# Redesigning a minibinder for a DUF6993 protein

The target is a DUF6993 domain-containing protein from Microbacteriaceae.

Target sequence: MRSSRLFAPVALVAALALAGCSSEEAQPPAETTAAAEPTQAAPAAFVPGGTASDNKPIFDETNLQTIATNGSASSVEFVDALSGIGFDKAAMEVTFDRTNVDLEADYIIVSVKIGEECLVGQRGPRGYTSDIVAPVSTGKCLIGLTQPITW

Starting binder: NIEKALLEVSKEFPGEVIFYEAEKGTFKTPKPRLAGKLKKKLEEYGLEVKEDLEFFYIRLKPQ

Modelled complex:
């Protein structure tokens, strides 16, 4: 029989043992984990009196943790998480998360003004992104309808 | 001025906010599910809209 085609899947076999997962160079070795994994394991810290650049790491880590805890996290949850880390709620803006009508808080955007800079983080359909941007002429970080932060 | 126009547009698209990216001299907003409608409305206000996969970048049209 010319069943040579049948080997292909089984070639494996042996491969089973070694090709298995062990060839996942995708897995960084422990020593190189410093390059691949530490950002996920090492917490940043809030820098009292720091700039937007100083605090962007903890701003982003806090927002990512909020998302990891609840992939549908509300605007309240983003604000409370940032406030709990030390960001000033009076300097924050956040979009509405209302939604069960077909709309869409496809994006929740939260900002913190620090001096003349704005940390802006966004959870959207393609994931989380953030930027440091300048305030607009009103002195706020965002143009548009934002949810009052009254709690 | 452009911020007033952006505010008027944002009122028609609740949940959309716009921020200023000073390094590029442009306003920036994430592309919503109704991205085509938002882009058309911004252009109706006389604004130039460029885009990448995630964002619209908005400025006044050149004279």
């Amino acid at each position: 029989m010319r069943s040579s085609r049948l080997f292909a899947p089984v070639a494996l076999v042996a491969a089973l043992a070694l090709a298995g997962c062990s060839s996942e160079e995708a897995q960084p070795p422990a020593e190189t984990t410093a390059a691949a994994e530490p950002t996920q394991a090492a917490p940043a810290a809030f820098v009292p009196g720091g700039t937007a650049s100083d605090n962007k790491p903890i701003f982003d880590e806090t927002n990512l943790q909020t998302i990891a805890t609840n992939g549908s996290a509300s605007s309240v949850e983003f604000v409370d998480a940032l406030s709990g880390i030390g960001f000033d709620k009076a300097a924050m803006e956040v979009t509405f998360d209302r939604t069960n009508v077909d709309l869409e808080a496809d994006y929740i955007i939260v900002s913190v003004k620090i001096g003349e800079e704005c940390l802006v983080g966004q959870r959207g359909p393609r994931g989380y992104t953030s930027d440091i941007v300048a305030p607009v002429s009103t002195g706020k970080c965002l143009i548009g309808l934002t949810q009052p932060i009254t709690w | 001025n452009i911020e007033k126009a952006l505010l008027e547009v944002s009122k028609e698209f609740p949940g959309e906010v716009i921020f200023y990216e000073a390094e590029k001299g442009t306003f920036k907003t994430p592309k919503p599910r109704l991205a085509g409608k938002l882009k058309k409305k911004l252009e109706e206000y006389g604004l130039e809209v460029k885009e990448d996969l995630e964002f619209f970048y908005i400025r006044l049209k050149p004279q």

All structures and outcomes here come from a structural model, so they are plausible predictions that no experiment has checked.

## L6I and E21Q

The candidate with L6I and E21Q has sharply reduced predicted binding. In the starting binder, L6 in the first helix rests against target I143, while E21 in the first strand lies near the like-charged target D131. Glutamine should ease that repulsion, yet the model cannot place this candidate reliably. Isoleucine, which branches close to the backbone, may fit the helix poorly.

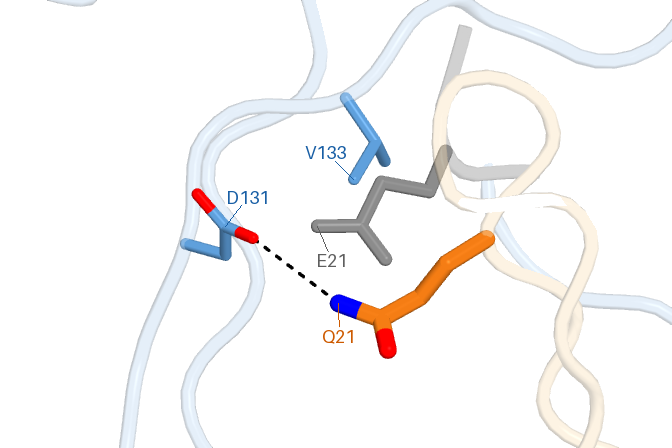
E21Q near target D131 and V133, with the old side chain gray, the new one orange and target residues blue. The close-ups each come from a single predicted structure, whose polar contacts are dashed; the text goes by what most predictions agree on, which may be fewer bonds.

## L6E and L7K

With L6E and L7K, the modelled interaction gets much weaker. Both leucines touch target I143, and no dependable complex emerges once they are replaced. Charged side chains are probably poor partners for this greasy residue.

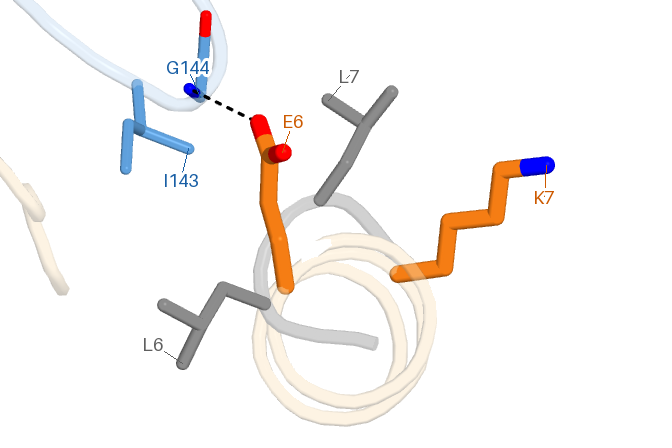
L6E and L7K beside target I143 and G144.

## I18K and Y20N

Together, I18K and Y20N are predicted to impair binding severely. Binder I18, in a loop, and Y20, in the first strand, form backbone hydrogen bonds with target I143 and A134 respectively. The new residues could in principle keep those bonds, but the binding mode becomes uncertain, suggesting that hydrophobic side chains matter here too.

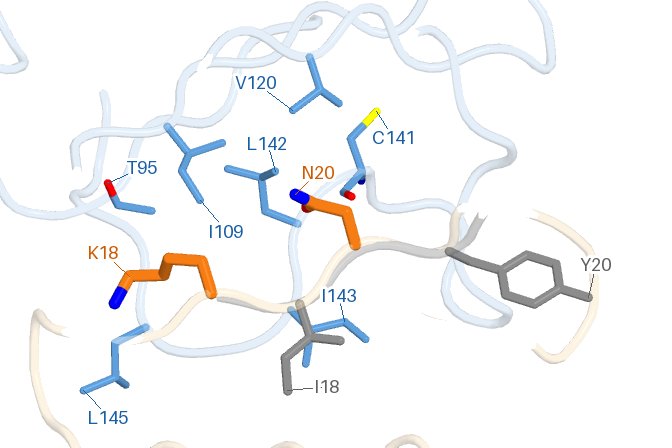
I18K and Y20N among target T95, I109, V120, L142 and I143.

## S10Q and P30F

Predicted binding is improved by S10Q and P30F. On the helix, glutamine reaches target G144, which serine only grazed. In the second strand, phenylalanine keeps proline's contact with target Y107 and trades I109 for Q122 and G124.

The binder also shifts, and its I18 takes over from V17 against target T95, I109 and L142. The gain could come from either replacement or from the new fit. This candidate becomes the baseline.

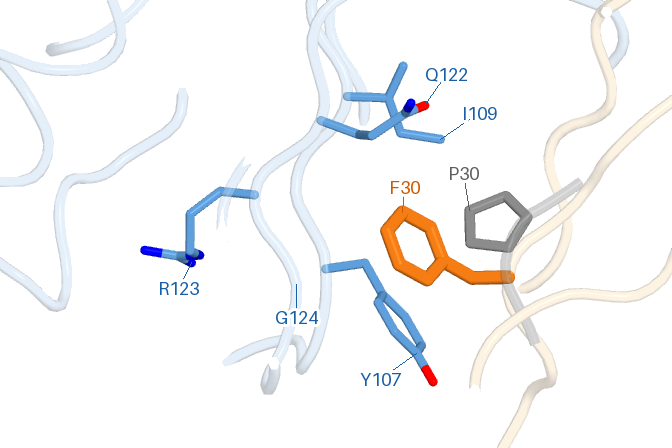
P30F with target Y107, I109, Q122 and G124.

## G15E and F55Y

By the model, the candidate carrying G15E and F55Y is far less likely to bind. The loop glycine only brushed target L145, whereas glutamate lies against T99. Position 55, in the fourth strand, stays in marginal contact. The binder moves, and V17 displaces I18 from target T95, I109 and L142, a reversal that may account for the loss.

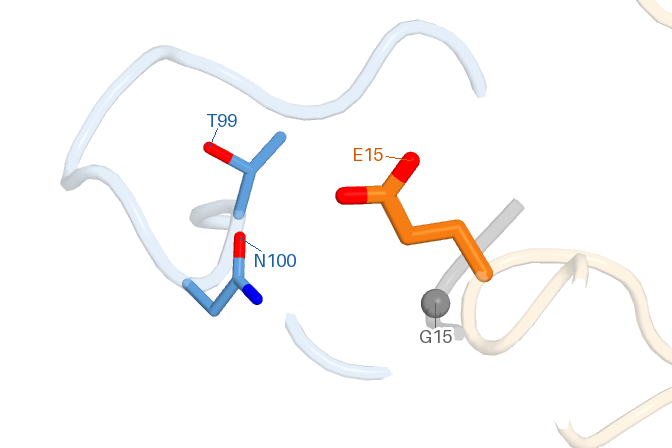
G15E near target T99 and N100, with the old binder overlaid on the new pose.

## L6V and F19M

Making L6V and F19M weakens the modelled interaction greatly. In the baseline, both L6 and F19 press against target I143, and F19 also hydrogen-bonds to it through the backbone. The candidate has no trustworthy placement. A shorter valine and a flexible methionine may cover I143 less well than leucine and an aromatic ring.

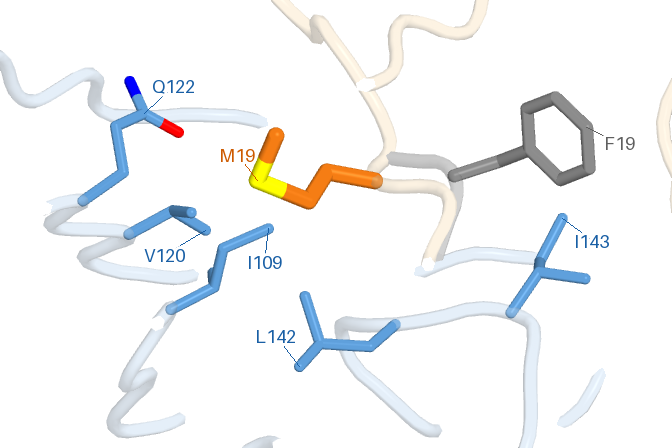
F19M overlaid on the earlier pose, near target I109, V120, L142 and I143.

## E3Y and L7F

The pair E3Y and L7F reduces predicted binding. Helix residue E3 touches target V136, S137 and I143, and hydrogen-bonds to both the side chain and backbone of S137. Tyrosine keeps all of this except the backbone bond. Meanwhile, F7 leaves target I143 for G144 and L145. Binder Q10 gains a hydrogen bond to the L145 backbone, apparently too little to compensate.

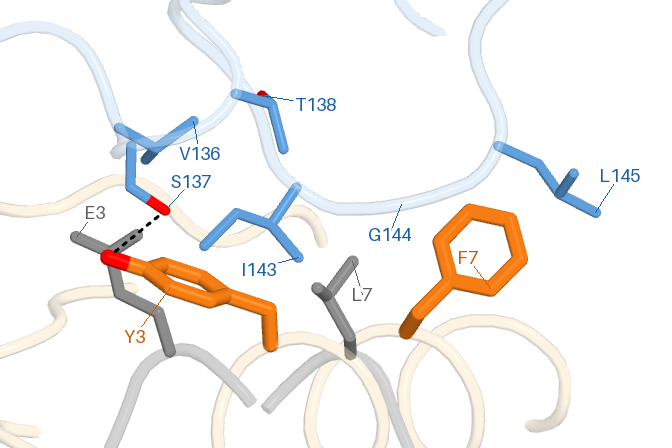
E3Y and L7F along target V136, S137, I143, G144 and L145.

## E3F and F27R

E3F with F27R leaves the binder much less likely to bind, according to the model. F3 still touches target V136 and I143 but cannot supply the hydrogen bonds to S137. In the second strand, R27 keeps phenylalanine's contact with I143 while bringing a charge to a hydrophobic spot. Binder Y20 also loses target Q122, and new contacts with L145 and N100 do not offset the losses.

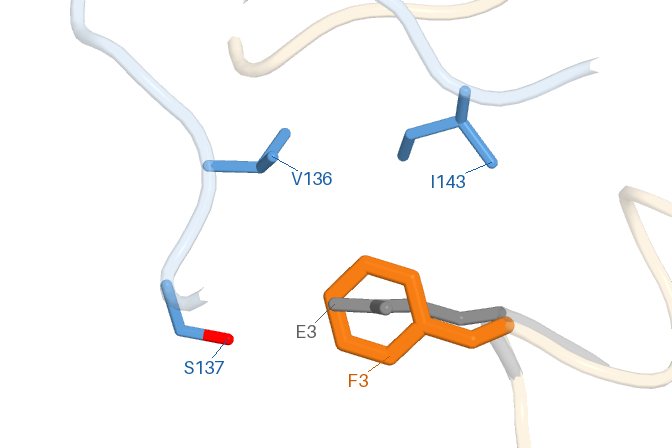
E3F beside target V136, S137 and I143, with the old binder overlaid on the new pose.

## Y20K and E54D

Predicted binding falls steeply with Y20K and E54D. In the baseline, Y20 covers target V120, V133 and L142 and hydrogen-bonds to Q122, while the loop residue E54 bonds to the backbone of target R126. The model finds no convincing arrangement for the candidate. Lysine would put a charge among nonpolar residues, and the shorter aspartate might not reach R126.

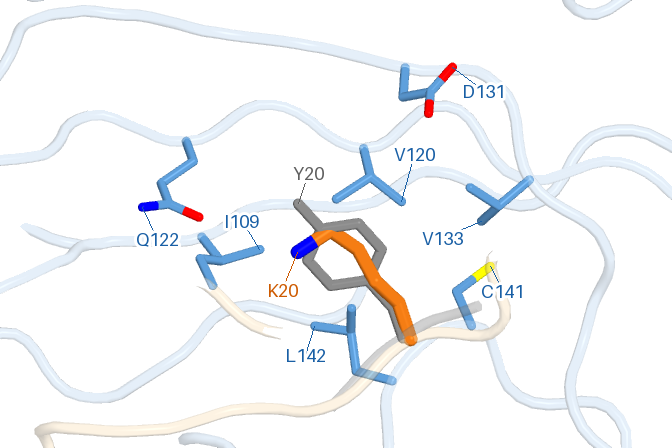
Y20K facing target V120, Q122, V133 and L142.

## I18P and F30Q

The replacements I18P and F30Q make the modelled interaction far weaker. Binder I18 nestles among target T95, I109, L142, G144 and L145, and F30 leans on Y107, Q122 and G124. Without them, the complex is poorly defined. Proline restricts the loop's backbone and glutamine gives up a nonpolar ring, so either could be responsible.

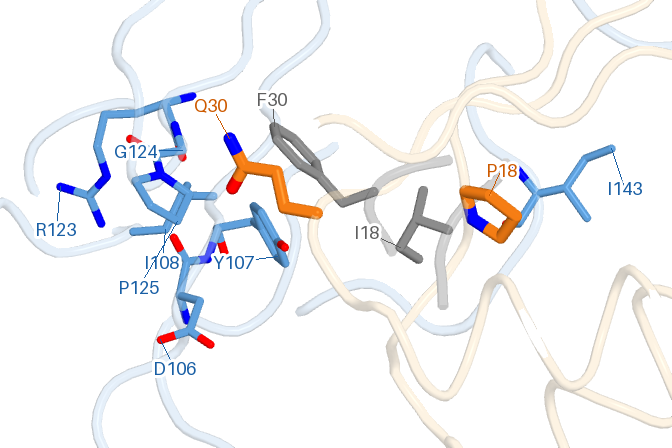
F30Q and I18P overlaid on the earlier pose, with target Y107, G124 and I143.

## K31G and F55H

K31G combined with F55H is predicted to impair binding heavily. The backbone of the binder's K31 hydrogen-bonds to target Y107, while F55 only skims Q122 and T129. These modest contacts do not readily explain why the model can no longer settle on a complex. Glycine may loosen the loop, or F55 may support the binder's own fold.

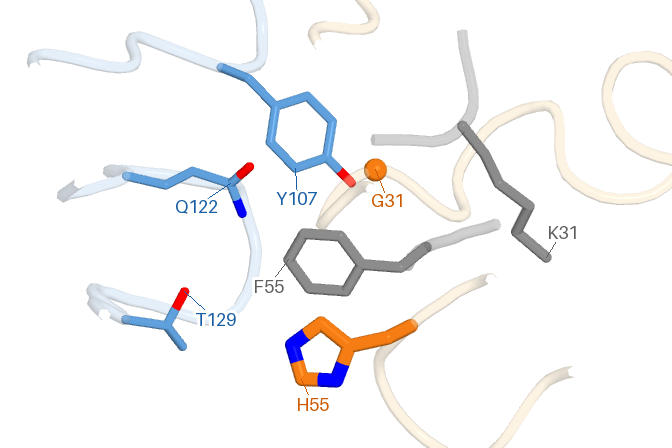
K31G and F55H near target Y107, Q122 and T129.

## G15E and F30P

With G15E and F30P, the modelled interaction gets stronger. E15 makes no lasting target contact, and the restored proline touches target Y107, I109 and Q122, giving up G124. Binder Y20 loses its hold on Q122, so the contacts offer no clear reason for the gain.

G15E is evidently tolerable, which casts suspicion on F55Y in the earlier pairing, although position 30 differed then. This candidate is the new baseline.

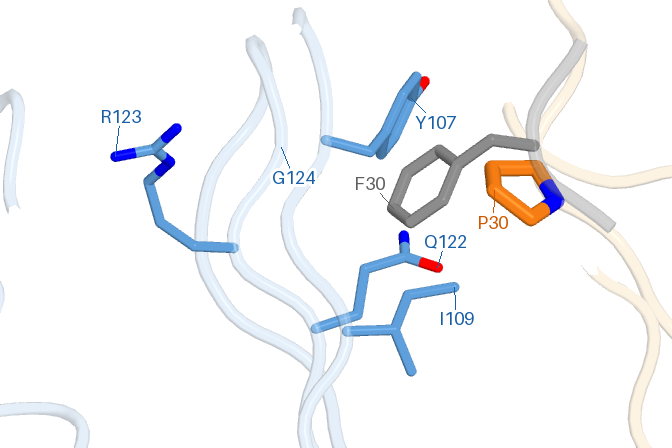
F30P with target Y107, I109, Q122 and G124.

## Q10S and Y20I

Q10S and Y20I are predicted to improve binding. Serine returns to the helix and only grazes target G144 and L145, while binder L7 now reaches G144. Isoleucine keeps tyrosine's contact with target V120 but gives up V133 and L142.

A compact hydrophobic residue that favors strands may suit position 20 better than a broad ring, though its effect cannot be separated from that of Q10S. Both replacements pass into the baseline.

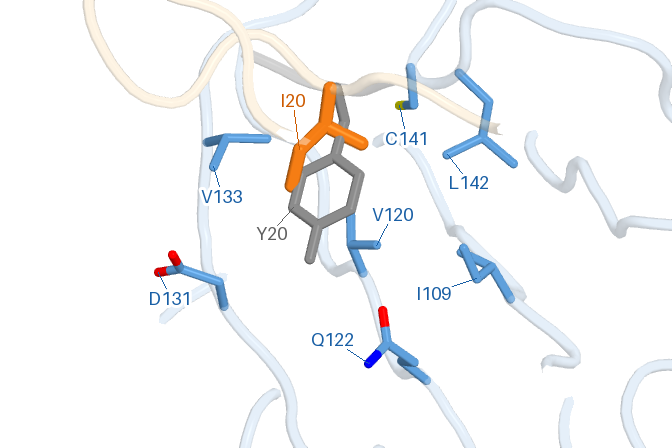
Y20I facing target V120, V133 and L142.

## S10T and I20N

The model rates the candidate with S10T and I20N much less likely to bind. T10 touches target G144, and N20 leaves V120 for V133 and A134, hydrogen-bonding to the backbone of A134 and P135. The binder shifts, pulling its I18 off target T95 and I109 and its L7 off G144. The new polar bonds seem a poor exchange for that packing.

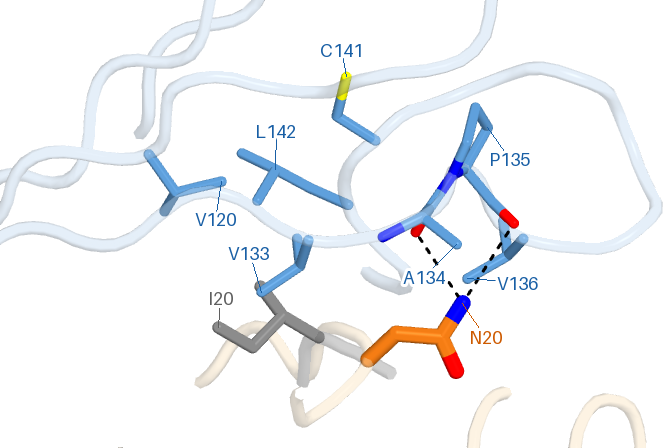
I20N among target V120, V133, A134 and P135.

## E16Y and P30V

Predicted binding is essentially unchanged by E16Y and P30V. The loop glutamate scarcely met target F96 and L145, whereas tyrosine lies against both, along with T99 and N100. V30 keeps target Y107 but loses Q122, and binder L7 slips off G144. Gains and losses may cancel, and the baseline stays.

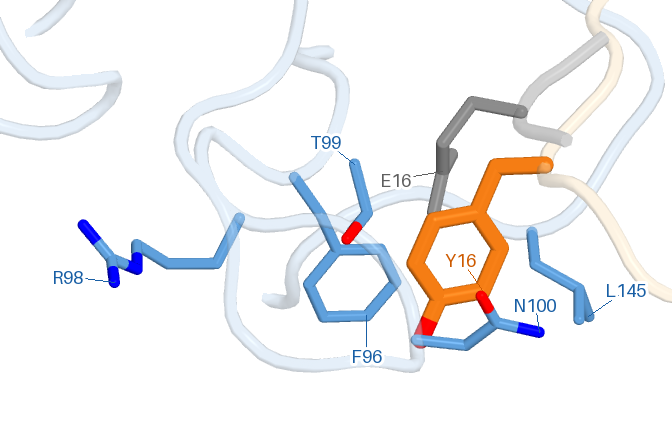
E16Y near target F96, T99, N100 and L145.

## E3G and S10Y

Introducing E3G and S10Y greatly reduces predicted binding, and the binder's position becomes uncertain. Glycine removes the side chain that held target S137 and can destabilize a helix. Tyrosine adds a rigid ring where serine sat lightly beside target G144 and L145, and may crowd the site.

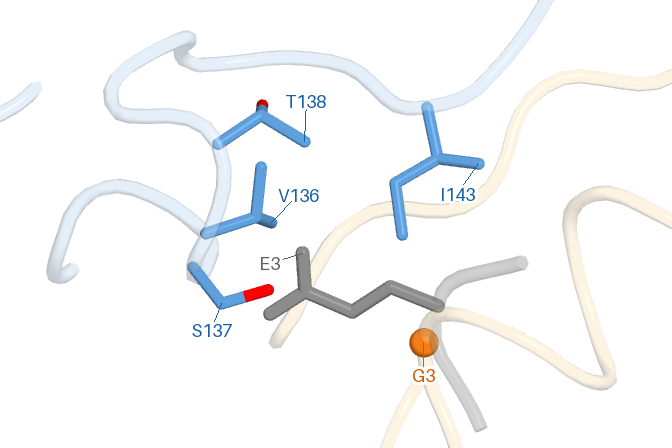
E3G beside target V136, S137 and I143.

## E15R and R33Y

After E15R and R33Y, the modelled interaction is about as strong as before. Binder E15 sat near the like-charged target D106. Arginine instead touches target F96, T99 and N100, hydrogen-bonding to N100 and the backbone of R98. However, Y33 gives up the loop's salt bridge to D106, and binder L7 loses G144. These effects may balance, and neither replacement is kept.

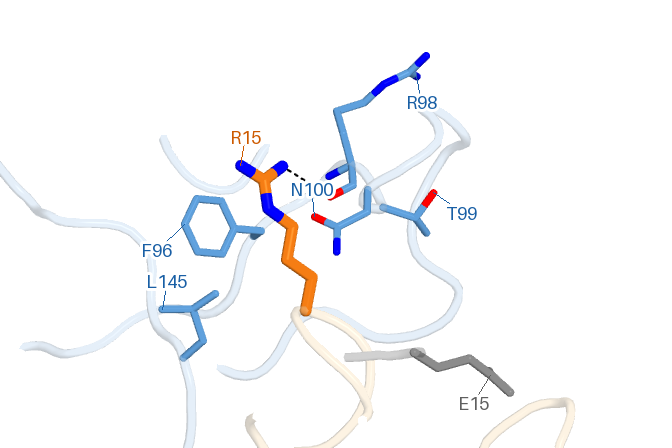
E15R with target F96, R98, T99 and N100, with the old binder overlaid on the new pose.

## A22G and R33E

A22G and R33E bring a large drop in predicted binding. Glycine loses alanine's faint contact with target V133 and may loosen the first strand. Glutamate turns a salt bridge with target D106 into a possible repulsion. The binder shifts, and its E3 and F27 both leave target I143. Since the bridge was lost without net cost in the R33Y candidate, the added negative charge or the glycine is the likelier cause.

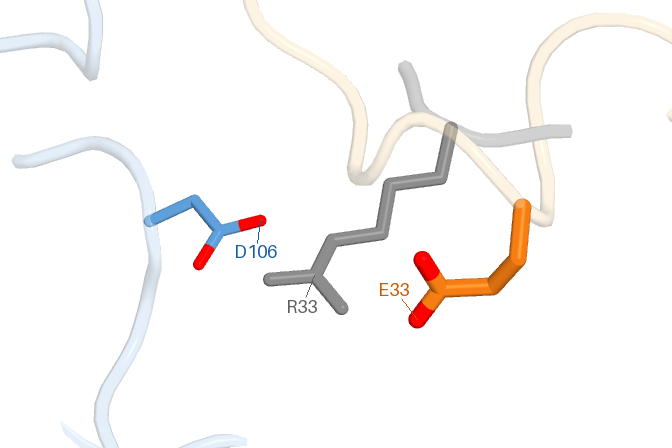
R33E near target D106.

## The resulting design

The best design is the baseline reached with Q10S and Y20I. Positions 10 and 30 have returned to their original residues, leaving only G15E and Y20I as differences from the start. Its predicted binding is much improved, and the model is confident in its interface.

Final binder: NIEKALLEVSKEFPEEVIFIEAEKGTFKTPKPRLAGKLKKKLEEYGLEVKEDLEFFYIRLKPQ

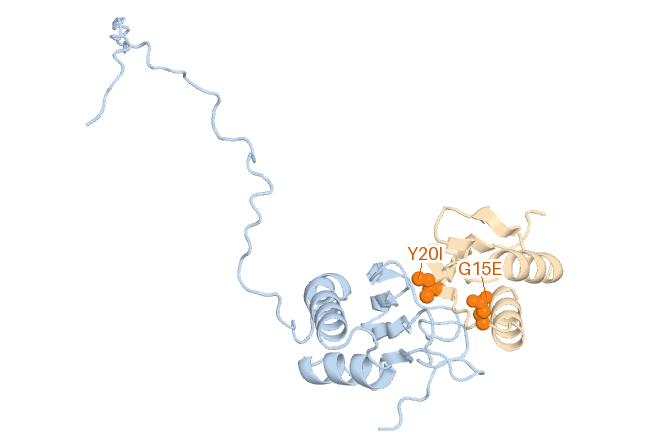
The final complex, with the target pale blue, the binder pale orange and side chains that differ from the start as orange spheres.

## What this target wants from a binder

The predictions favor a hydrophobic grip around target I143, supplied by binder L6, L7, F19 and F27 and secured by a backbone hydrogen bond from F19. Beside it, they favor glutamate at position 3 to hydrogen-bond with target S137, and isoleucine at 18 against target T95, I109, L142 and G144.

Binder position 20 does best with a hydrophobic side chain facing target V120, with isoleucine in the best design. Position 30 accepts proline, phenylalanine or valine against target Y107. Serine or glutamine suits position 10, and loop positions 15 and 16 tolerate larger residues without a clear benefit from the added contacts. Binder R33 pairs with target D106, though that bridge appears negotiable.

Because replacements came in pairs, individual blame remains an inference. Still, the predictions argue against charged or smaller residues around target I143, lysine or proline at binder position 18, asparagine or lysine at 20, glutamate at 33, and replacing E3 or F55. They also discourage new glycines in the binder. Throughout, preserving the central packing appears to matter more than adding contacts at its edges.